Engineer: What surface does this binder cover, and what are the sequences?

Analyst: It covers a mostly loop-built face of a Killer toxin Kp4 domain-containing protein from sordariomyceta, taking in a hydrophobic N-terminal stretch and a patch of aromatic side chains. Every structure and outcome here is computed, and nothing is measured.

The target is: MHSNTAITILIALAGIGSVSAKGINCEGAAGCSFAGTGIAKKLQGYINSASDSTWFNNGQQIACANGICAFFQGTGGGWGSDAKRLAADIVGHGCGVCGSAPFYYPNPNDISTYGEMTFNAVGKDCGVCLCSDPNCSDP

The starting binder is: DQVVPITRAQLEALRESPAARANGLRVARRLGLDEKLLNFLVPTEDGSAVLIVANKDLTKATAYHLDGKTVKKVPVEFID

This is the structural model for those sequences.
């Protein structure tokens, strides 16, 4: 029955995407208000410990602290070097806890087509760590 | 032992996707691949990603599976 292993690709139907010229923002879900202070810099610190050459899947939690996680959204995924660059953009914009940067910031500045990196509240985080760290503790 | 099955219609849909093409070029550039070919970044059912590299006529293609620290060349199988 199985003579080899198939890697099955997903092709999204052509979606109606609106082009949005949106810069970095510090918005997020309600959980962002409960996370405390200094969370964005803490996430940046964990992200900076990742290998530049590690691939992170879209939606994969890269780093977490206090229920806030960093992950790519709408991008198809990215490298650790992309995560470090975008984390620096979010923190450099002045975001304290949550925030988002367009993947190709500053140009194209189009989240709806190319996606973003975001720091945002999640239902279940990987801990207070870089999520790929084997010593990452469960919360 | 791994393959990426694909149809002509799927390749044509990828050619018309600005996101797949932009993300594909970004990944191809990082991997040092030929930027003159068509490069499409595509998610898989398991949440990983595949870079599909195709000629302009969409008659030949190969793939690179990205997962964590691994980049693996994987043959494409045309199934139509």
């Amino acid at each position: 029955m199985h003579s080899n292993t198939a890697i099955t690709i997903l092709i999204a139907l052509a979606g109606i995407g609106s082009v949005s010229a949106k810069g970095i923002n510090c918005e997020g879900a309600a959980g962002c208000s409960f996370a405390g202070t200094g969370i964005a810099k803490k996430l940046q610190g964990y992200i900076n410990s990742a290998s530049d050459s590690t691939w992170f899947n879209n939606g994969q939690q890269i780093a977490c602290a206090n229920g806030i996680c960093a992950f790519f959204q709408g991008t198809g995924g990215g490298w650790g070097s992309d995560a470090k660059r975008l984390a620096a953009d979010i923190v450099g914009h002045g975001c304290g806890v949550c925030g988002s940067a367009p993947f190709y910031y500053p140009n194209p500045n189009d989240i709806s087509t190319y996606g973003e990196m975001t720091f945002n509240a999640v239902g279940k985080d990987c801990g207070v760590c870089l999520c790929s760290d084997p010593n990452c503790s469960d919360p | 032992d791994q393959v990426v099955p694909i149809t002509r219609a799927q390749l044509e849909a990828l050619r018309e996707s600005p996101a797949a093409r932009a993300n594909g070029l970004r990944v191809a550039r990082r991997l040092g691949l030929d930027e003159k070919l068509l490069n499409f970044l595509v998610p898989t059912e398991d949440g990983s990603a595949v870079l599909i590299v195709a000629n302009k006529d969409l008659t030949k293609a190969t793939a690179y599976h990205l997962d964590g620290k691994t980049v693996k060349k994987v043959p494409v199988e045309f199934i139509d």

Engineer: The first mutant is Arg30→His, in the binder's second helix. The arginine rests on target Trp79 and hydrogen-bonds to Ser81 and the Asp52 backbone. Would it beat the starting design?

Analyst: Most likely, yes, and it becomes the running best. Histidine gives up both hydrogen bonds and keeps the Trp79 contact, so a compact ring may suit that tryptophan better than a long, flexible cation.

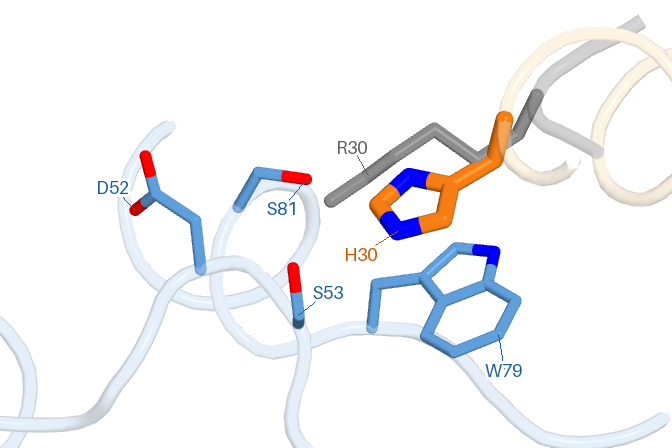
Arg30→His near target Asp52, Ser53, Trp79 and Ser81, with the old side chain gray, the new one orange and target residues blue. Dashes in these pictures mark polar contacts in a single prediction; the discussion ignores those that don't recur across predictions.

Engineer: In the same helix, Asn23 hydrogen-bonds to target Tyr104 through both side chain and backbone. Is binding lost with Asn23→Thr?

Analyst: Yes, predicted binding declines sharply, and no reliable bound arrangement emerges. Threonine branches close to the backbone, so it may fit the helix poorly and fail to reach the tyrosine.

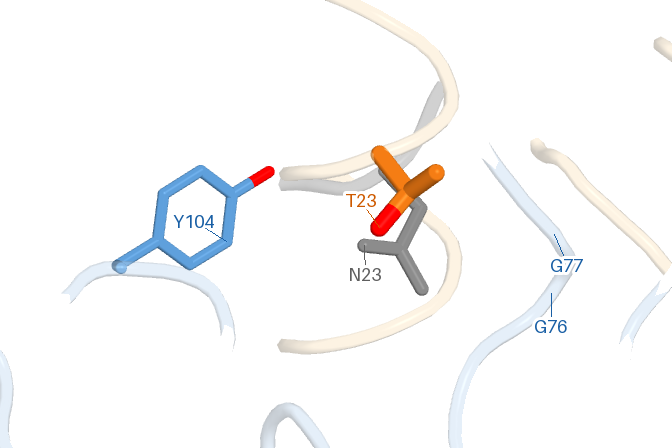
Asn23→Thr beside target Gly76, Gly77 and Tyr104.

Engineer: Pro18, early in that helix, only grazes target Tyr114. Does Pro18→Trp improve on the running best?

Analyst: No, modelled binding declines. The large ring still only grazes Tyr114, and the contacts don't explain the drop.

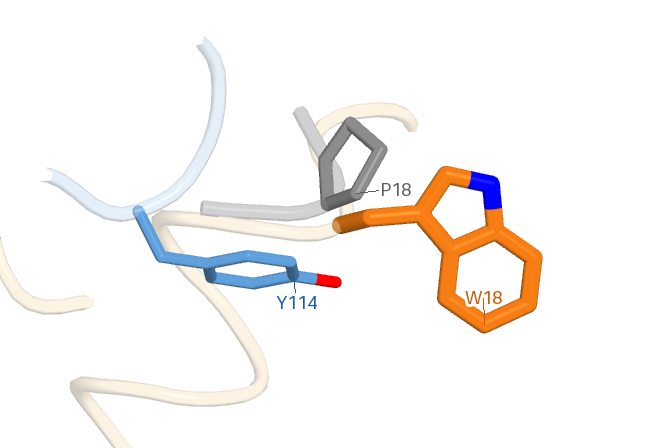
Pro18→Trp near target Tyr114.

Engineer: Take Arg26→Phe + Ile52→Lys. The helix's Arg26 forms a salt bridge with target Asp82, lies against Phe103 and Tyr104, and hydrogen-bonds to Tyr104 and the Gly77 backbone. Ile52, in the binder's third strand, brushes target Ile9. Gain, loss or neutral?

Analyst: A large predicted loss, with no dependable placement on the target. Phenylalanine cannot replace arginine's polar links, but a charge at position 52 could also disturb the fold, and the two effects aren't separated.

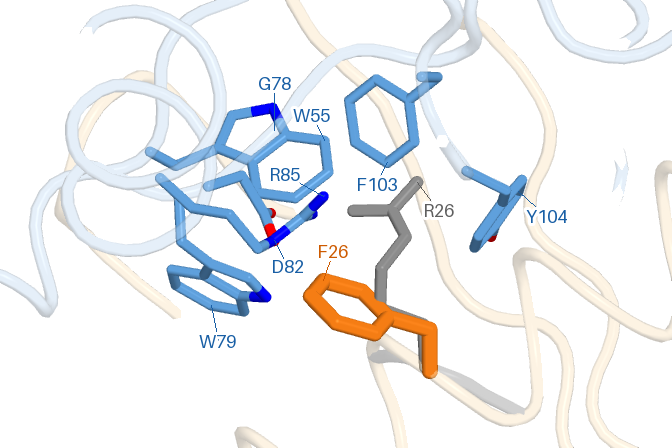
Arg26→Phe, laid onto the earlier design's pose, among target Trp55, Trp79, Asp82, Phe103 and Tyr104.

Engineer: Pro43, in the second strand, shares a backbone hydrogen bond with target Leu10. True or false: with Pro43→Glu, the binder falls below the running best.

Analyst: False; it is predicted to bind better, and the swap carries forward. Glutamate keeps the backbone bond, touches target Asn58 and Gly76, and hydrogen-bonds to Asn58. Binder Asn23 also reaches the target's Thr75 backbone. These links may help, as may relieving a strand of proline.

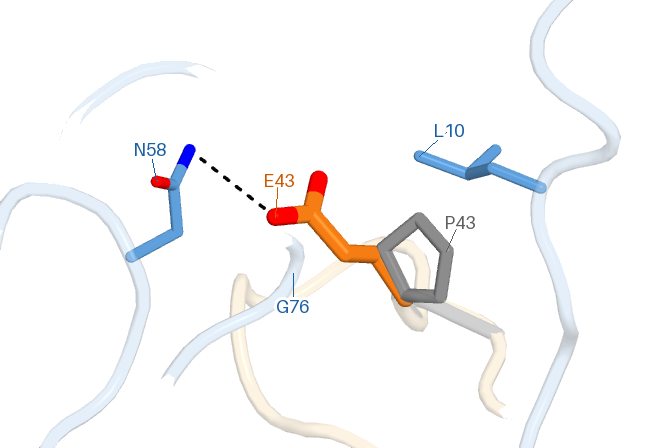
Pro43→Glu with target Leu10, Asn58 and Gly76.

Engineer: Leu66, in the fourth strand, sits against target Trp55. If Leu66→Asp were built, would it beat the running best?

Analyst: Probably not; it would fall far short. Aspartate makes no lasting target contact, and binder Ala22 and Asn23 lose hydrogen bonds to Tyr104 while Arg26 finds new partners. A short, charged group seems a poor cover for the tryptophan.

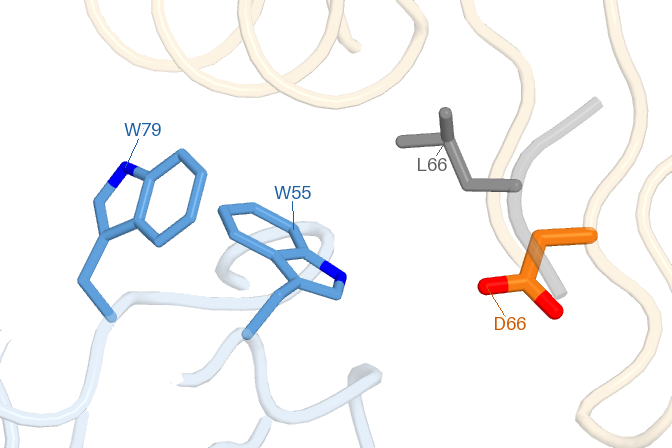
Leu66→Asp near target Trp55 and Trp79.

Engineer: Leu66→Phe + Val71→Glu changes that same Trp55 partner along with a fifth-strand valine that skims target Trp79. Is binding lost?

Analyst: Yes, computed binding declines. Phenylalanine still meets Trp55, but Glu71 has no stable contact, and binder Ala19 leaves target Thr113. Either the extra bulk or the new charge could be responsible.

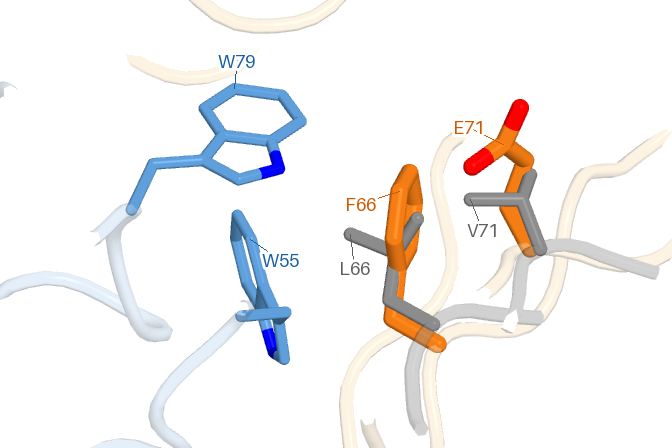
Leu66→Phe + Val71→Glu with target Trp55 and Trp79.

Engineer: Ala13, in the first helix, lightly touches target Ile11, and the loop residue Lys69 lightly touches target Thr54. Does Ala13→Pro + Lys69→Asn improve binding?

Analyst: No, predicted binding is on a par, and neither swap is kept. Pro13 brushes target Leu13, Asn69 hydrogen-bonds to Thr54, and binder Ala19 loses its Thr113 contact. An added hydrogen bond at the rim need not bring a net gain.

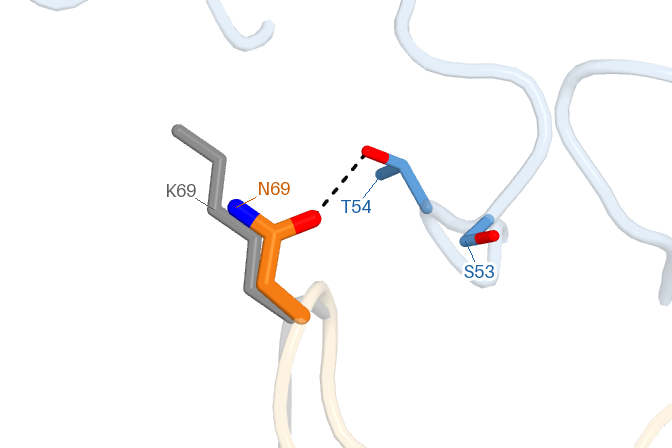
Lys69→Asn beside target Ser53 and Thr54.

Engineer: Ser17, in the loop between the binder's helices, has no consistent target contact. Is Ser17→Asp a gain, a loss or neutral?

Analyst: Neutral in the prediction, so the serine stays. Aspartate finds no partner either, and its charge probably just faces water.

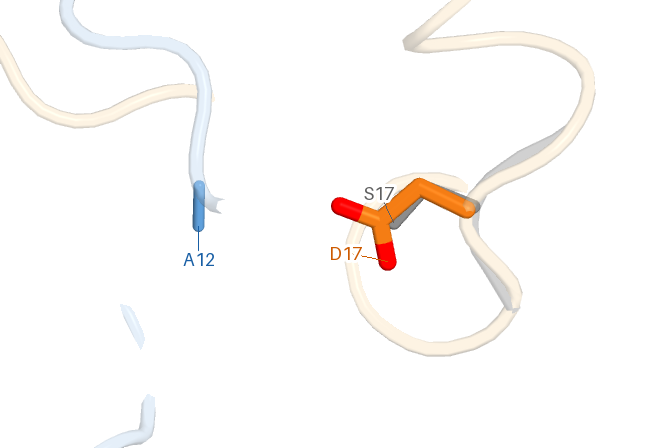
Ser17→Asp near target Ala12.

Engineer: Back to Leu66 on target Trp55. True or false: with Leu66→Glu, the binder no longer matches the running best.

Analyst: True; it is expected to bind far less well, and no convincing complex forms in the model. Both acids fare badly despite their different lengths, which suggests that this spot needs a nonpolar side chain.

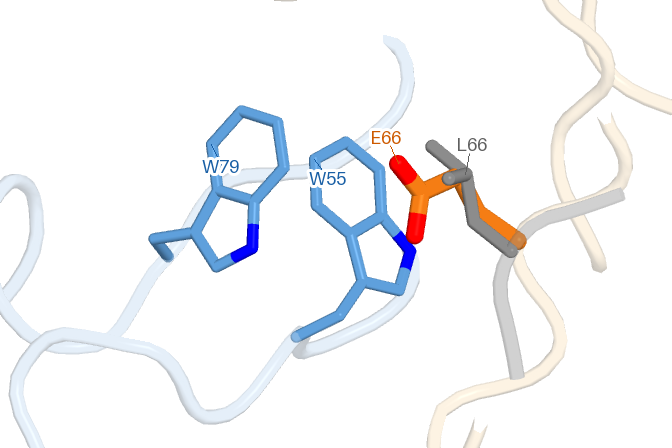
Leu66→Glu near target Trp55 and Trp79.

Engineer: Ala19→His + His30→Gln alters the second helix twice. Ala19 nestles against target Thr113 and Tyr114, and His30 against Trp79. Would this mutant beat the running best?

Analyst: Probably not; it would fall short. His19 hydrogen-bonds to the target's Gly74 and Thr113 backbones, and Gln30 to Trp79 and Asp82. However, binder Ala22 and Asn23 lose hydrogen bonds to Tyr104. The new bonds may come at the price of shifting the helix, though neither swap can be blamed alone.

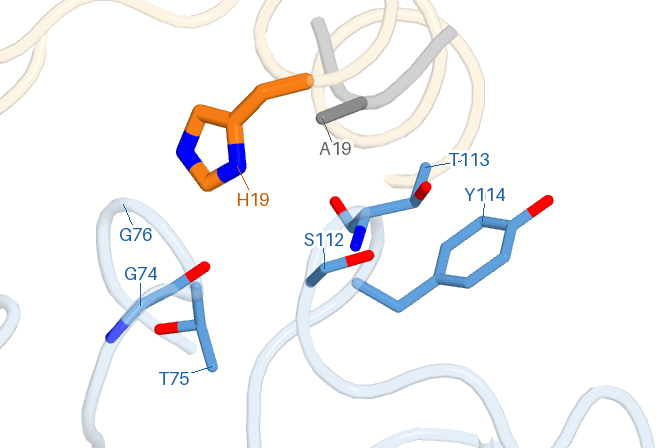
Ala19→His with target Gly74, Thr75, Thr113 and Tyr114.

Engineer: Glu43 has its backbone bond to target Leu10 and its contacts with Asn58 and Gly76. Is binding lost with Glu43→Tyr?

Analyst: Yes, the predicted decline is large. Tyrosine keeps the Leu10 bond but leaves Asn58, lying on Thr75 and Gly76. It hydrogen-bonds to the Thr75 backbone, while binder Asn23 loses its own bond there. The bulky ring plausibly crowds this target loop.

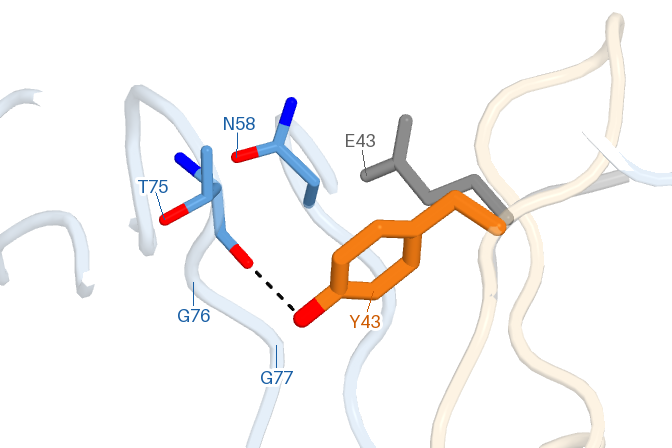
Glu43→Tyr with target Asn58, Thr75, Gly76 and Gly77.

Engineer: Asp1, at the binder's tip, pairs through its backbone with target Thr5, and Asn23 hydrogen-bonds to Tyr104 and the Thr75 backbone. Does Asp1→Arg + Asn23→Ile improve on the running best?

Analyst: No, modelled binding drops steeply. Arg1 preserves the backbone pairing, but Ile23 merely touches Thr75, with no hydrogen bonds, and binder Arg26 stops resting on Tyr104. Given the threonine result, position 23 is the likelier cause, since isoleucine branches in the same way.

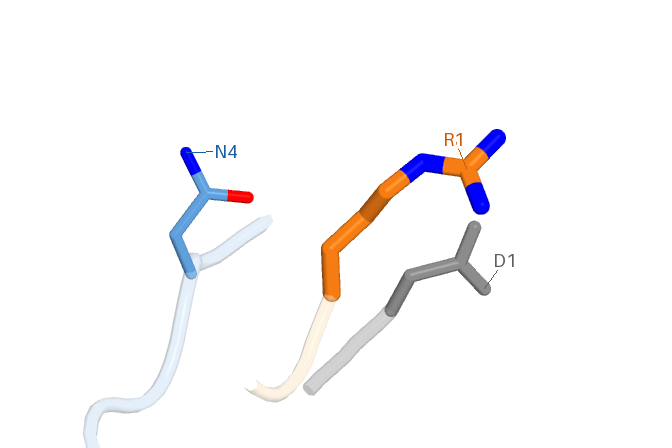
Asp1→Arg near target Asn4.

Engineer: Consider Glu43→Leu + Glu45→Ala. Glu43 engages target Leu10, Asn58 and Gly76. Glu45, in the following loop, lies against Thr8 and Leu10 and shares a backbone bond with Thr8. Gain, loss or neutral?

Analyst: A predicted gain, giving a new running best. Both backbone bonds survive, with Leu43 touching Gly76 and Ala45 touching Thr8. The Asn58 bond goes, as do those from binder Asn23 and Arg26 to the target's Thr75 and Gly77 backbones, so these appear dispensable. Less charge beside the hydrophobic stretch may help, but the credit belongs to the pair.

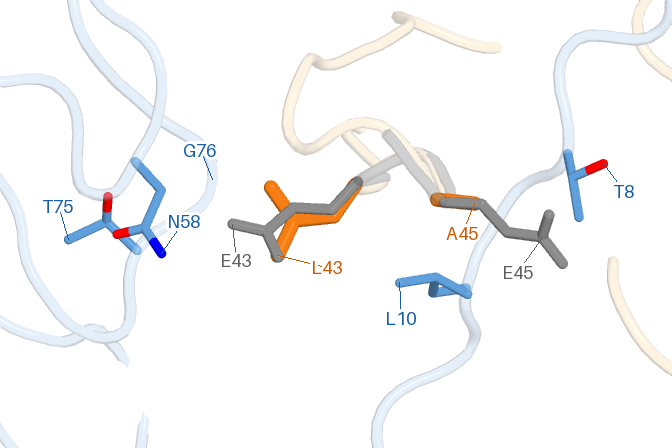
Glu43→Leu + Glu45→Ala with target Thr8, Leu10, Asn58 and Gly76.

Engineer: Asn23 still hydrogen-bonds to target Tyr104, and Leu43 meets Leu10 and Gly76. True or false: Asn23→His + Leu43→Glu binds less well than the running best.

Analyst: False; it is computed to bind better, and both swaps carry forward. His23 keeps the Tyr104 bonds, adds one to the Tyr114 backbone, and fits among Thr75, Phe103, Tyr104 and Tyr114. Binder His30 also gains target Ser53. The restored Glu43 makes only its backbone bond, so a polar ring in that aromatic cluster is the more plausible source, although it isn't tried alone.

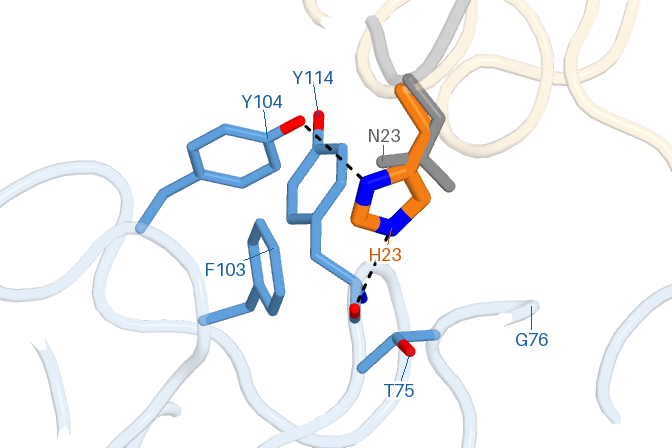
Asn23→His among target Thr75, Phe103, Tyr104 and Tyr114.

Engineer: Ala22, in the second helix, sits against target Tyr104 and Tyr114 with a backbone bond to Tyr104, and Leu66 covers Trp55. Would Ala22→Ile + Leu66→Gln beat the running best?

Analyst: Probably not; it would fall well short. Both new residues keep those partners, but binder Gly68 loses its backbone bond to Trp55. Another polar residue at 66 fits the earlier losses, though crowding by Ile22 could contribute.

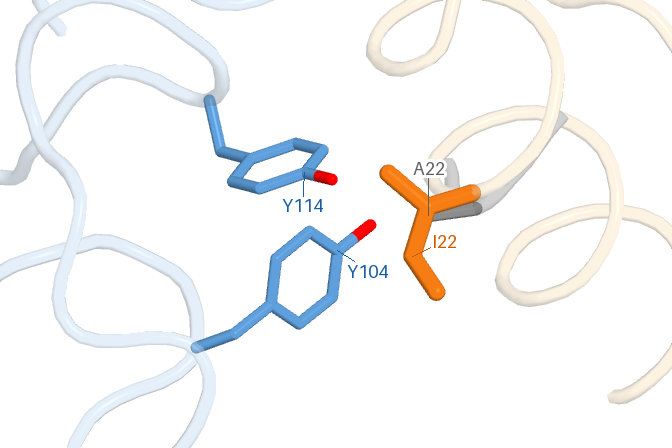
Ala22→Ile beside target Tyr104 and Tyr114.

Engineer: His30 touches target Ser53 and Trp79, while Ala45 contacts Thr8 and shares a backbone bond with it. Is binding lost with His30→Tyr + Ala45→Asn?

Analyst: Yes, predicted binding declines. Tyr30 keeps Trp79 but loses Ser53, while Asn45 keeps Thr8 and adds Leu10. Both side chains are larger and may fit less well, but the contacts don't settle which matters.

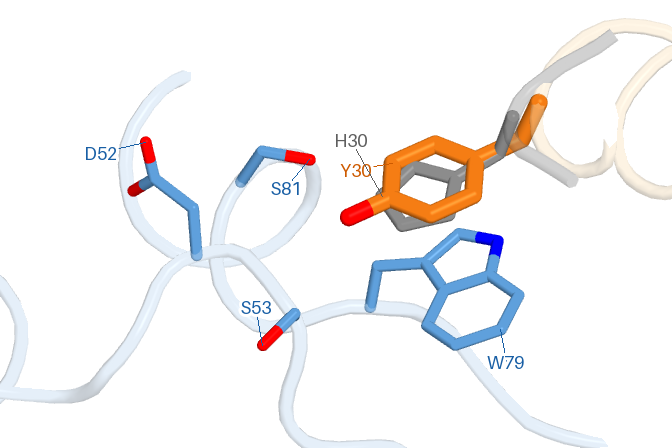
His30→Tyr with target Asp52, Ser53, Trp79 and Ser81.

Engineer: Leu41, in the second strand, rests on target Trp55 and Gly76, and Val74, in the fifth, on target Ile7. Does Leu41→Lys + Val74→Ala improve binding?

Analyst: No, expected binding falls a long way. Lys41 retains its neighbours and hydrogen-bonds to the Thr75 and Gly77 backbones, but binder Arg26 ends up close to the like-charged target Arg85. Ala74 loses Ile7, and the binder's first three residues lose contacts with target Thr5 and Ile7. A charge beside Trp55 and weaker support for Ile7 could both be costly.

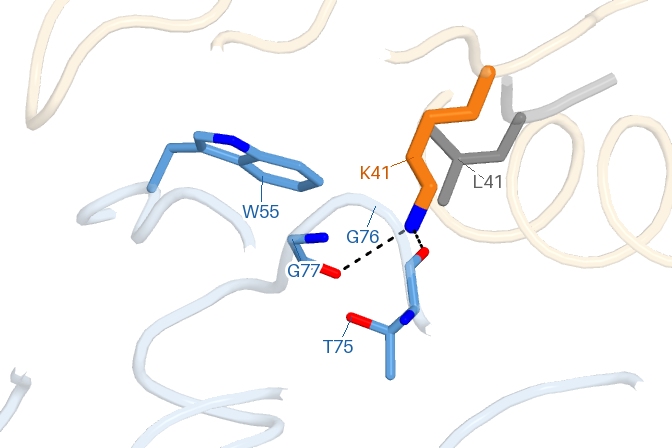
Leu41→Lys with target Trp55, Thr75, Gly76 and Gly77.

Engineer: Which design comes out best overall?

Analyst: The one carrying Asn23→His + Arg30→His + Pro43→Glu + Glu45→Ala. It is predicted to bind far better than the start, with a confidently modelled interface.

Its sequence is: DQVVPITRAQLEALRESPAARAHGLRVARHLGLDEKLLNFLVETADGSAVLIVANKDLTKATAYHLDGKTVKKVPVEFID

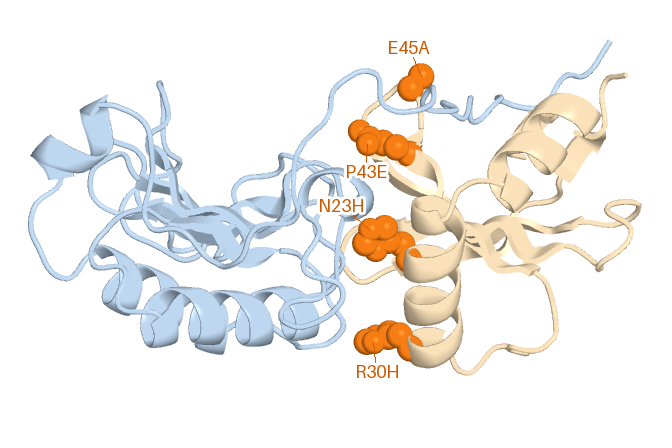
The whole final complex, with the target pale blue, the binder pale orange and the side chains that differ from the start as orange spheres.

Engineer: So what does this target want from a binder?

Analyst: The predictions favor holding its N-terminal stretch by backbone pairing, from binder positions 1, 3, 43 and 45, with nonpolar residues such as Val4, Ile6, Val42 and Val74 against target Ile7 and Ile9. Position 43 accepts glutamate or leucine, and the best designs have a small alanine at 45.

On the aromatic patch, they favor a hydrogen-bonding side chain at binder position 23, with histidine in the best design, beside a small Ala22 and an Arg26 that links target Asp82 and Tyr104. Target Trp79 suits histidine at 30, and Trp55 suits leucines at 41 and 66, though the evidence for 22, 26 and 41 comes only from paired swaps.

They argue against charged or polar groups at 66, threonine or isoleucine at 23, and bulky rings at 18 or 43. Extra hydrogen bonds bring no predicted benefit when the helix loses its hold on target Tyr104.